The target is the UPF0298 protein FRX51_05115, or possibly one domain of it, and the binder is a nanobody (VHH).

Target sequence: MFERQKRLGLLVYLYYNRDAKKLSQYGDKIYHSKKMRYLLLYVNAEGAEQILAEISQLNYVKTVLPSYFTDINQEFVGNLQE

Starting nanobody: QVQLQESGGGLVQPGGSLRLSCAASGDVSSIMYVGWYRQSPGKQRELVATIWSSGTAQHVYSVKGRFTISRENAKNAWYLQMNSLKPEDTGVYYCHAVFNDLTDSWGQGTQVTVSS

Numbering runs sequentially along each chain and follows no antibody scheme. The site on the target spans a helix carrying E49 and L52, a strand from K62 to P66, and loop residues K6, A45 and Y68. The starting nanobody, which is the first baseline, meets the helix and strand with its CDR2 loop and the target's loops with CDR3, helped by CDR1 and framework residues. All structures and binding outcomes here are computed predictions, not measurements.

## Design 1

Does W52->Y + H59->Y make the predicted association with the target less stable?

Yes, much less stable, so the baseline stands. Binder W52 lies against target E49, L52 and P66, while binder H59 only grazes target T63. The variant cannot be placed reliably, so its contacts are unknown. Tyrosine may bridge helix and strand less well than the larger tryptophan, but either substitution could be responsible.

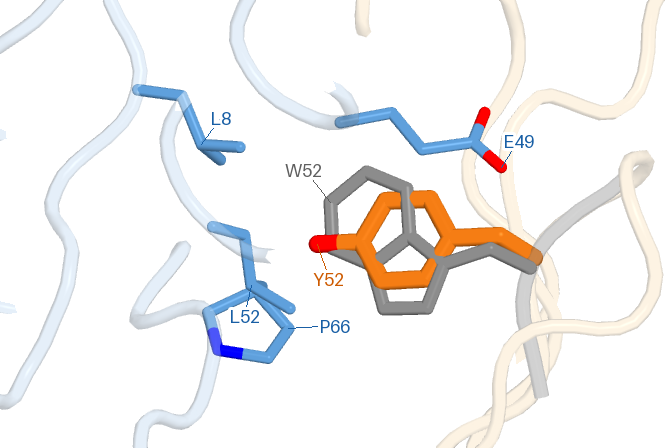
W52->Y beside target L8, E49, L52 and P66, with the old side chain gray, the new one orange and target residues blue. These views use one predicted model apiece and draw its polar contacts as dashes; the description keeps to bonds found in a majority of the models.

## Design 2

Is Q58->F + H59->F predicted to be an improvement on the baseline?

Yes, an improvement, and both substitutions are carried forward. Binder Q58 touches target L52 and hydrogen-bonds to T63. F58 gives up that bond but covers L52, A53 and S56 on the target helix, a surface that plausibly suits a nonpolar ring. Binder F59 now bonds to target T63 through its backbone, and binder L47 gains contact with target P66. Neither substitution can take the credit alone.

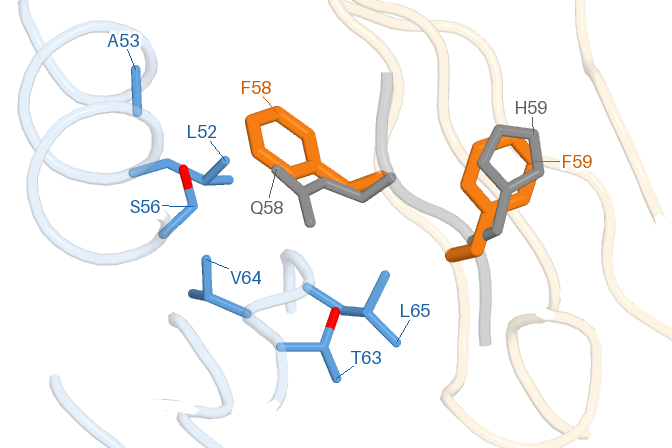
Q58->F + H59->F with target L52, A53, S56 and T63 to L65.

## Design 3

True or false: T50->M + D104->F is expected to outperform the baseline.

False, it is expected to fall far short. In the baseline, binder T50 rests on target P66 and binder D104 on target Y68. Both replacements are bulkier and might crowd these contacts, though the variant yields no dependable arrangement in which to check.

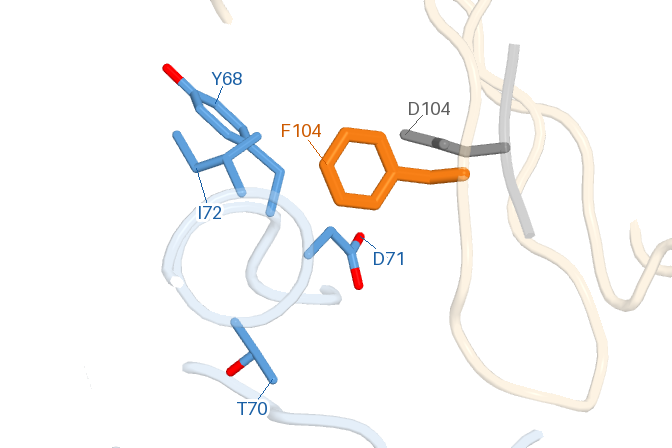
D104->F near target Y68, T70, D71 and I72.

## Design 4

Any predicted binding penalty from F58->Q + L102->S?

Yes, a penalty. Glutamine at binder position 58 keeps target L52 but loses target A53 and S56. Binder L102 contacts target K6, R7 and A45 and makes a backbone hydrogen bond to Y68, whereas serine merely brushes K6. Binder V60 also leaves target L65. The lost nonpolar coverage seems to outweigh new contacts from binder W52 to target L8 and binder T56 to target E49.

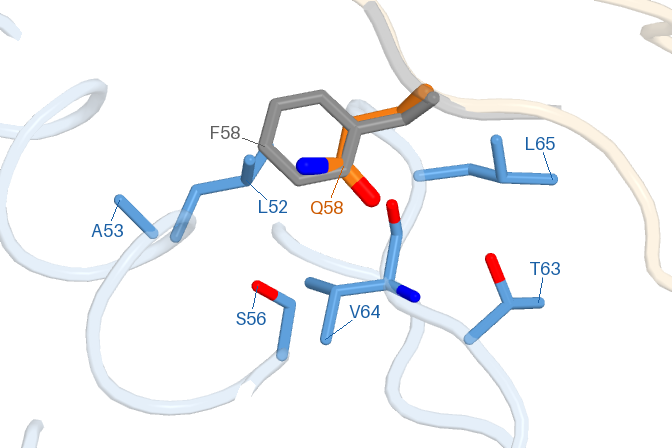
F58->Q beside target L52, A53, S56 and T63.

## Design 5

Tighter or looser predicted binding after F59->Y + D101->Q?

Looser. Binder Y59 keeps the backbone bond to target T63, and binder Q101, like the aspartate before it, hardly reaches target K6. The differences appear around target Y68, which gains binder Y37 and W106 but loses V98 and the backbone bond from L102. The substituted residues' own contacts do not explain the decline.

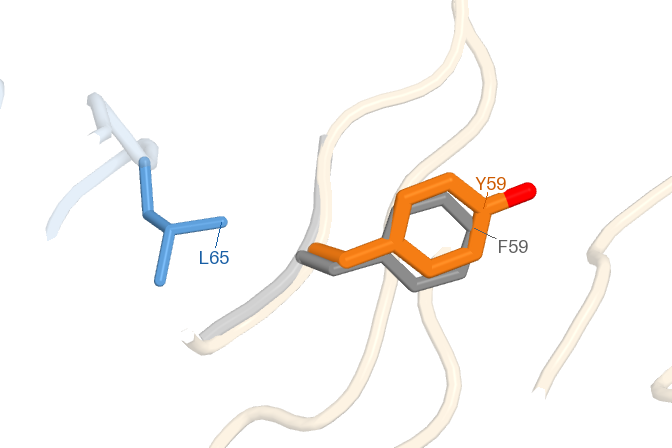
F59->Y next to target L65.

## Design 6

Is F59->W + L102->N predicted to be deleterious to binding?

Yes, severely, and no trustworthy complex emerges. In the baseline, binder F59 bonds to target T63 and binder L102 lies against target K6, R7 and A45. Asparagine, like serine earlier, is polar and may be a poor partner for the hydrocarbon parts of those residues. The bulk of tryptophan could also contribute.

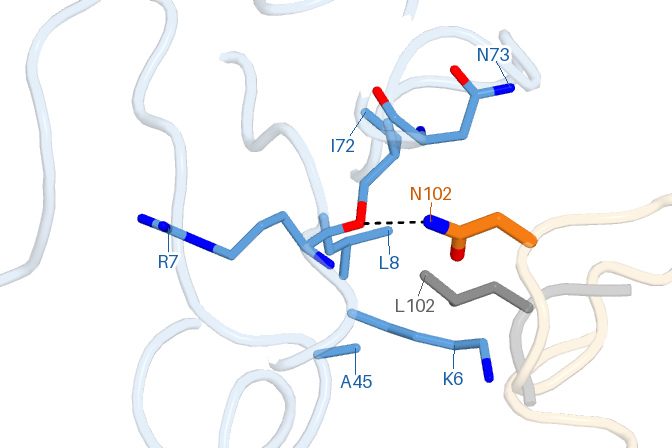
L102->N among target K6, R7, L8 and A45.

## Design 7

Does T56->S + L102->M make the modelled association less stable?

No, it becomes more stable, and this design is the new baseline. Binder T56 scarcely meets target E49, but the smaller serine hydrogen-bonds to it. Binder M102 retains target K6, A45 and the backbone bond to Y68, and trades R7 for packing against L8 and Y68. Flexible, unbranched methionine may follow this surface better than leucine, although the serine could equally explain the gain.

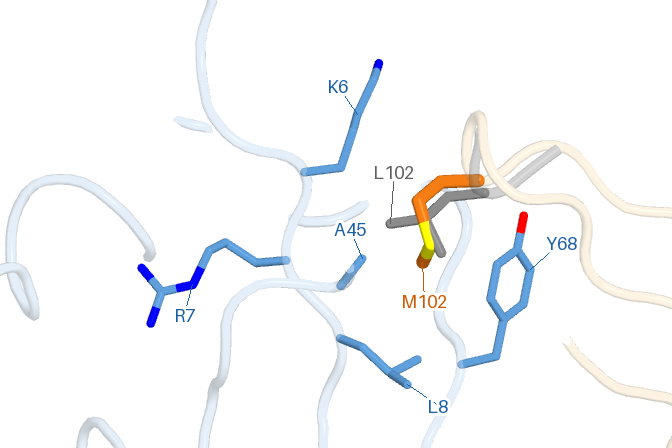
L102->M with target K6, R7, L8, A45 and Y68.

## Design 8

Would Y33->R + D104->E be a predicted improvement on the baseline?

No, a large step backward. Binder Y33 covers target L8 and P66, and binder D104 sits against target Y68. Where their replacements would lie is uncertain. Arginine would bring a charge to a nonpolar patch, which is probably costly, while glutamate keeps aspartate's charge but needs more room.

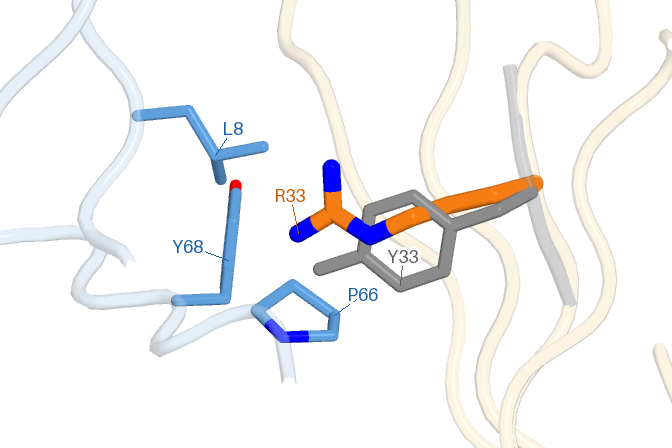
Y33->R near target L8, P66 and Y68, with the variant laid onto the baseline's pose.

## Design 9

True or false: M32->Y + F59->L would beat the baseline in computed binding.

False, it would do worse. Binder M32 only skims target L8 and A45, while tyrosine presses against A45 and hydrogen-bonds to its backbone. Binder L59 preserves the backbone bond to target T63. These contacts leave the loss unexplained, and they show that an added hydrogen bond need not mean a better design.

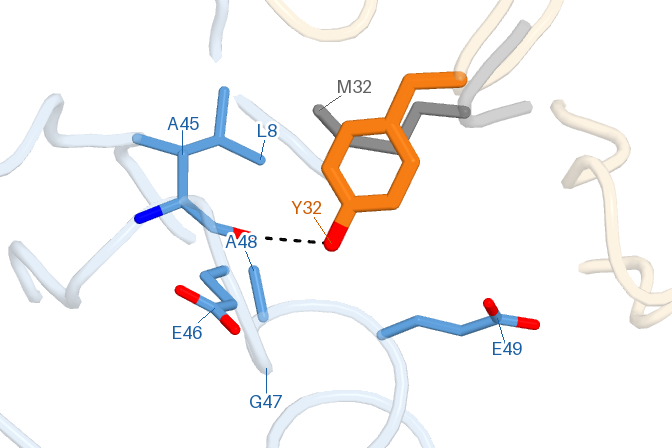
M32->Y beside target L8 and A45 to E49.

## Design 10

Is a binding penalty expected from S56->D + D104->R?

Yes, a heavy one. Binder S56 hydrogen-bonds to target E49, and aspartate instead puts a negative charge beside that acid, where repulsion is likely. Binder position 104 exchanges packing on target Y68 for a hydrogen bond to T70. Target Y68 also loses binder H96, V98 and the backbone bond from M102, so both regions may share in the damage.

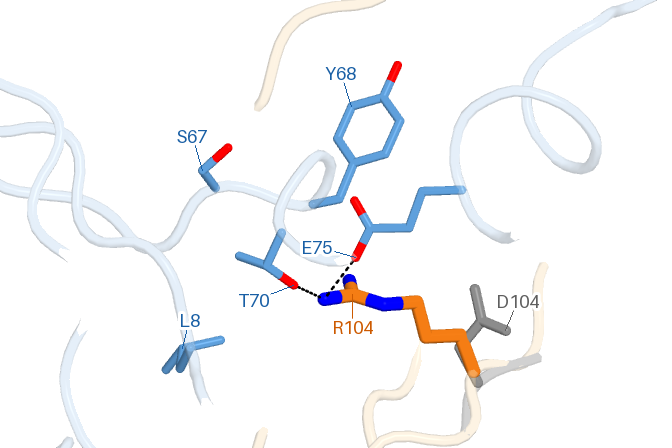
D104->R near target S67, Y68, T70 and E75, with the old binder laid onto the new pose.

## Design 11

Is modelled binding tighter or looser after S53->D + S54->D?

Far looser. In the baseline, binder S53 lightly touches target E49 and binder S54 hydrogen-bonds to it. The variant docks differently: both aspartates bond to target Y31, and binder D53 also bonds to target S33 and Y38 and touches M36. Repulsion from E49 may disfavor the original placement, and the new contacts apparently do not compensate.

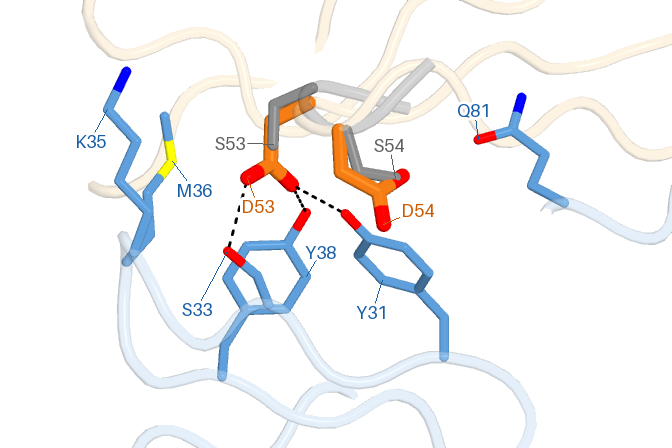
S53->D + S54->D with target Y31, S33, M36 and Y38, with the old binder laid onto the new pose.

## Design 12

Does W52->K + F58->L harm predicted binding?

Yes, greatly, leaving no credible bound position. Binder W52 spans target L8, A48, E49, L52 and P66, while binder F58 covers target L52, A53 and S56. Lysine could in principle pair with E49, but neither replacement offers the broad aromatic face that this surface seems to favor.

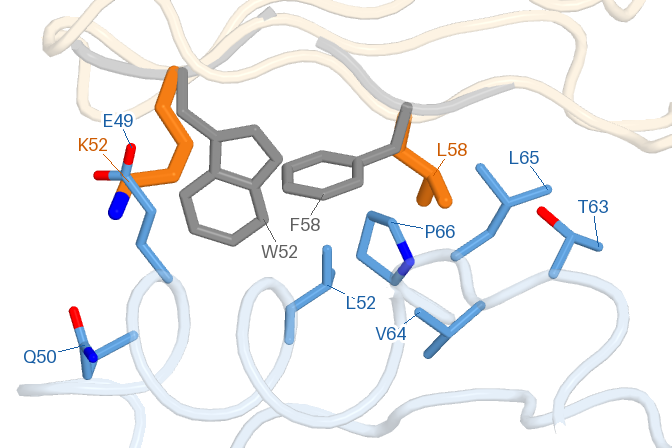
W52->K + F58->L near target E49, L52, T63 and P66, with the variant laid onto the baseline's pose.

## Design 13

Does Y33->H + S56->D destabilize the computed association?

Yes, by a wide margin, and the variant's contacts cannot be assigned. Histidine is smaller and more polar than binder Y33, so it may cover target L8 and P66 poorly. Aspartate at binder position 56 again replaces a hydrogen-bond partner of target E49 with a like charge, another plausible cause.

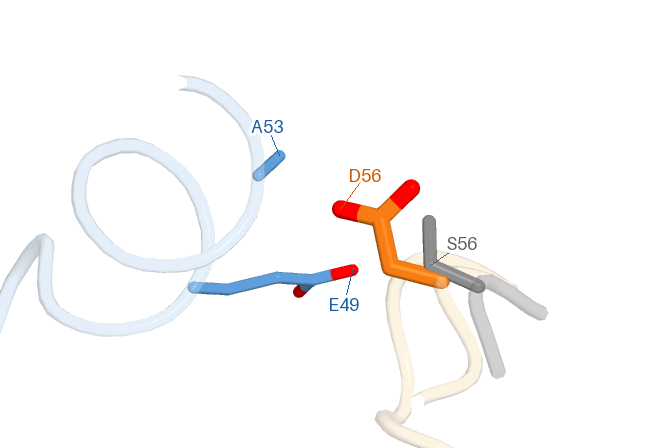
S56->D beside target E49 and A53, with the variant laid onto the baseline's pose.

## Design 14

Should F58->L + M102->D be expected to improve on the baseline?

No, the prediction is a major step backward, with no clear binding geometry. Leucine offers the target helix less surface than binder F58 does. Binder M102 nestles among target K6, L8, A45 and Y68, and aspartate probably cannot replace that packing despite the nearby lysine. This agrees with the serine and asparagine designs, although each had a second substitution too.

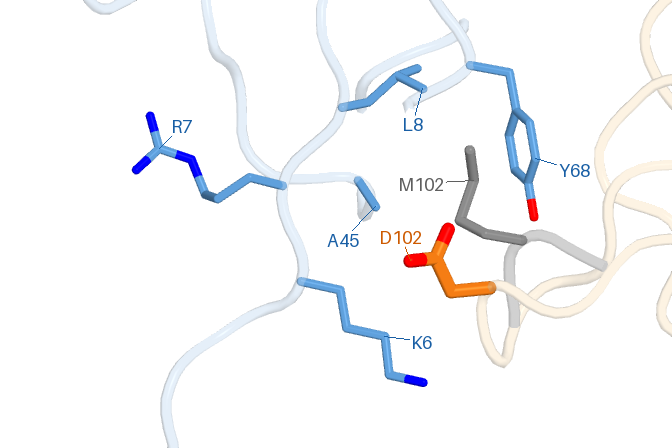
M102->D among target K6, R7, L8, A45 and Y68.

## Design 15

True or false: H96->M + V98->R is predicted to outperform the baseline.

False, the two roughly tie, and the baseline is kept. Binder H96 and V98 both lean on target Y68. M96 finds no consistent partner, while R98 hydrogen-bonds to the backbone of target S67. Binder M102 also lets go of target Y68, and binder Y33 of target L8. The new bond may offset these losses, or those contacts may be dispensable.

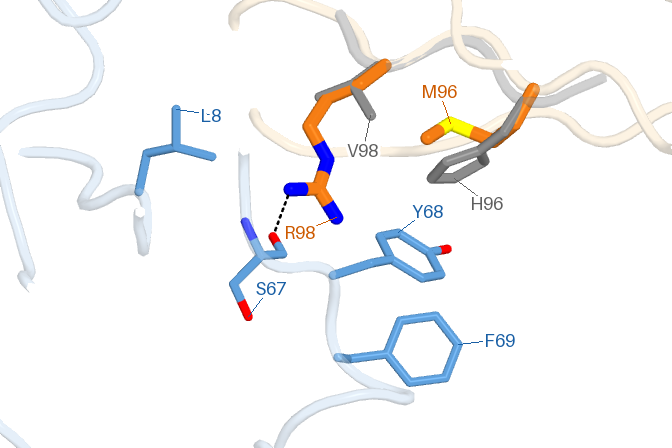
H96->M + V98->R with target L8, S67, Y68 and F69.

## Design 16

Any penalty in modelled binding from W52->S + D104->Y?

Yes, a steep one, and the binder's placement becomes unreliable. Serine is far too small to reproduce the reach of binder W52 across target L8, P66 and the helix. Tyrosine might crowd target Y68 where binder D104 fits. Both positions have changed in other poor designs, so their effects remain entangled.

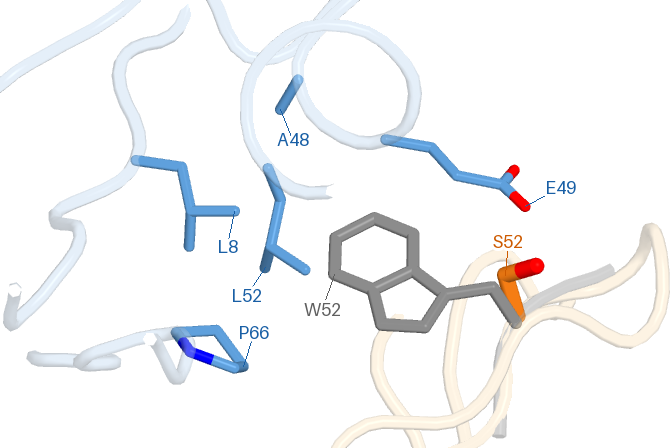
W52->S near target L8, A48, E49, L52 and P66, with the variant laid onto the baseline's pose.

## Design 17

Is binding expected to be tighter or looser after S53->F + S54->A?

Tighter, and both substitutions join the baseline. Binder F53, like the serine it replaces, makes only glancing contact with target E49. Binder A54 has no hydroxyl and bonds to E49 through its backbone, as binder G55 and S56 now do too, with S56 also packing against it. The loop seems to cup the acid with its backbone NH groups. That may outweigh the contacts lost between binder Y33 and target L8 and between binder M102 and target A45.

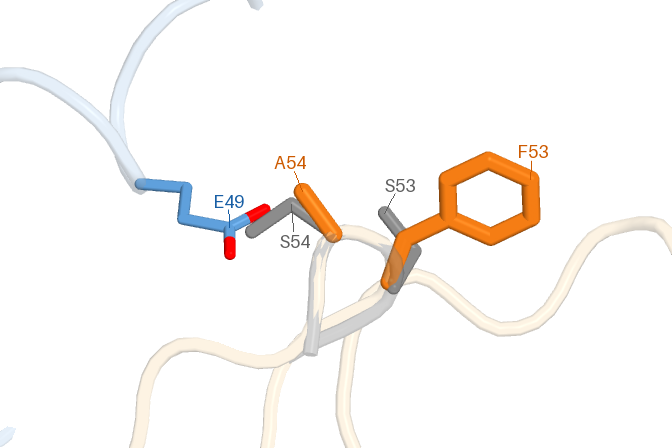
S53->F + S54->A beside target E49.

## Design 18

Is Y33->I + D101->P deleterious to computed binding?

Yes, strongly, and no convincing complex forms. Binder Y33 rests on target P66, while binder D101 is only marginally in touch with target K6. Branched isoleucine may fit against proline less well than a flat ring, and proline at binder position 101 could distort CDR3 next to M102.

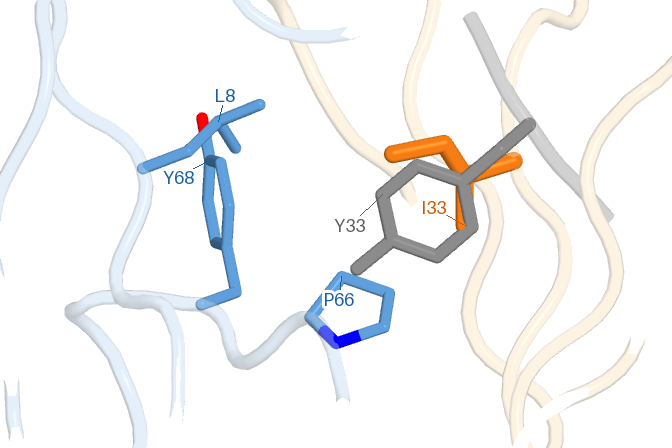
Y33->I with target L8, P66 and Y68.

## The overall picture

Which design comes out best?

Design 17, which is predicted to bind far better than the starting nanobody and has a confidently modelled interface. It carries S53->F + S54->A + T56->S + Q58->F + H59->F + L102->M.

Final sequence: QVQLQESGGGLVQPGGSLRLSCAASGDVSSIMYVGWYRQSPGKQRELVATIWFAGSAFFVYSVKGRFTISRENAKNAWYLQMNSLKPEDTGVYYCHAVFNDMTDSWGQGTQVTVSS

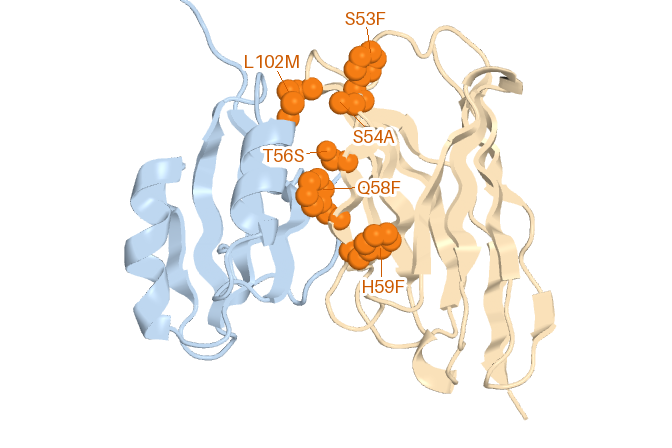
The whole final complex, with the target pale blue, the binder pale orange and side chains that differ from the start as orange spheres.

What does this target want from a binder?

Since substitutions come in pairs, preferences at single positions are inferences. The predictions favor large aromatic faces at binder W52 and F58 against the helix around target L52, with binder Y33, L47, T50 and W52 gathered on target P66. They favor an uncharged CDR2 turn, with small residues at binder positions 54 to 56 offering hydrogen bonds to target E49. Phenylalanine fares best at binder position 59, although its bond to target T63 comes from the backbone. In CDR3, they favor a flexible nonpolar side chain at 102 against target K6, L8 and Y68, and keeping binder D104, while 96 and 98 appear more tolerant.

The predictions argue against acidic residues near target E49, polar or charged residues at binder position 102, larger residues at 104, and replacing the binder's Y33, W52 or F58.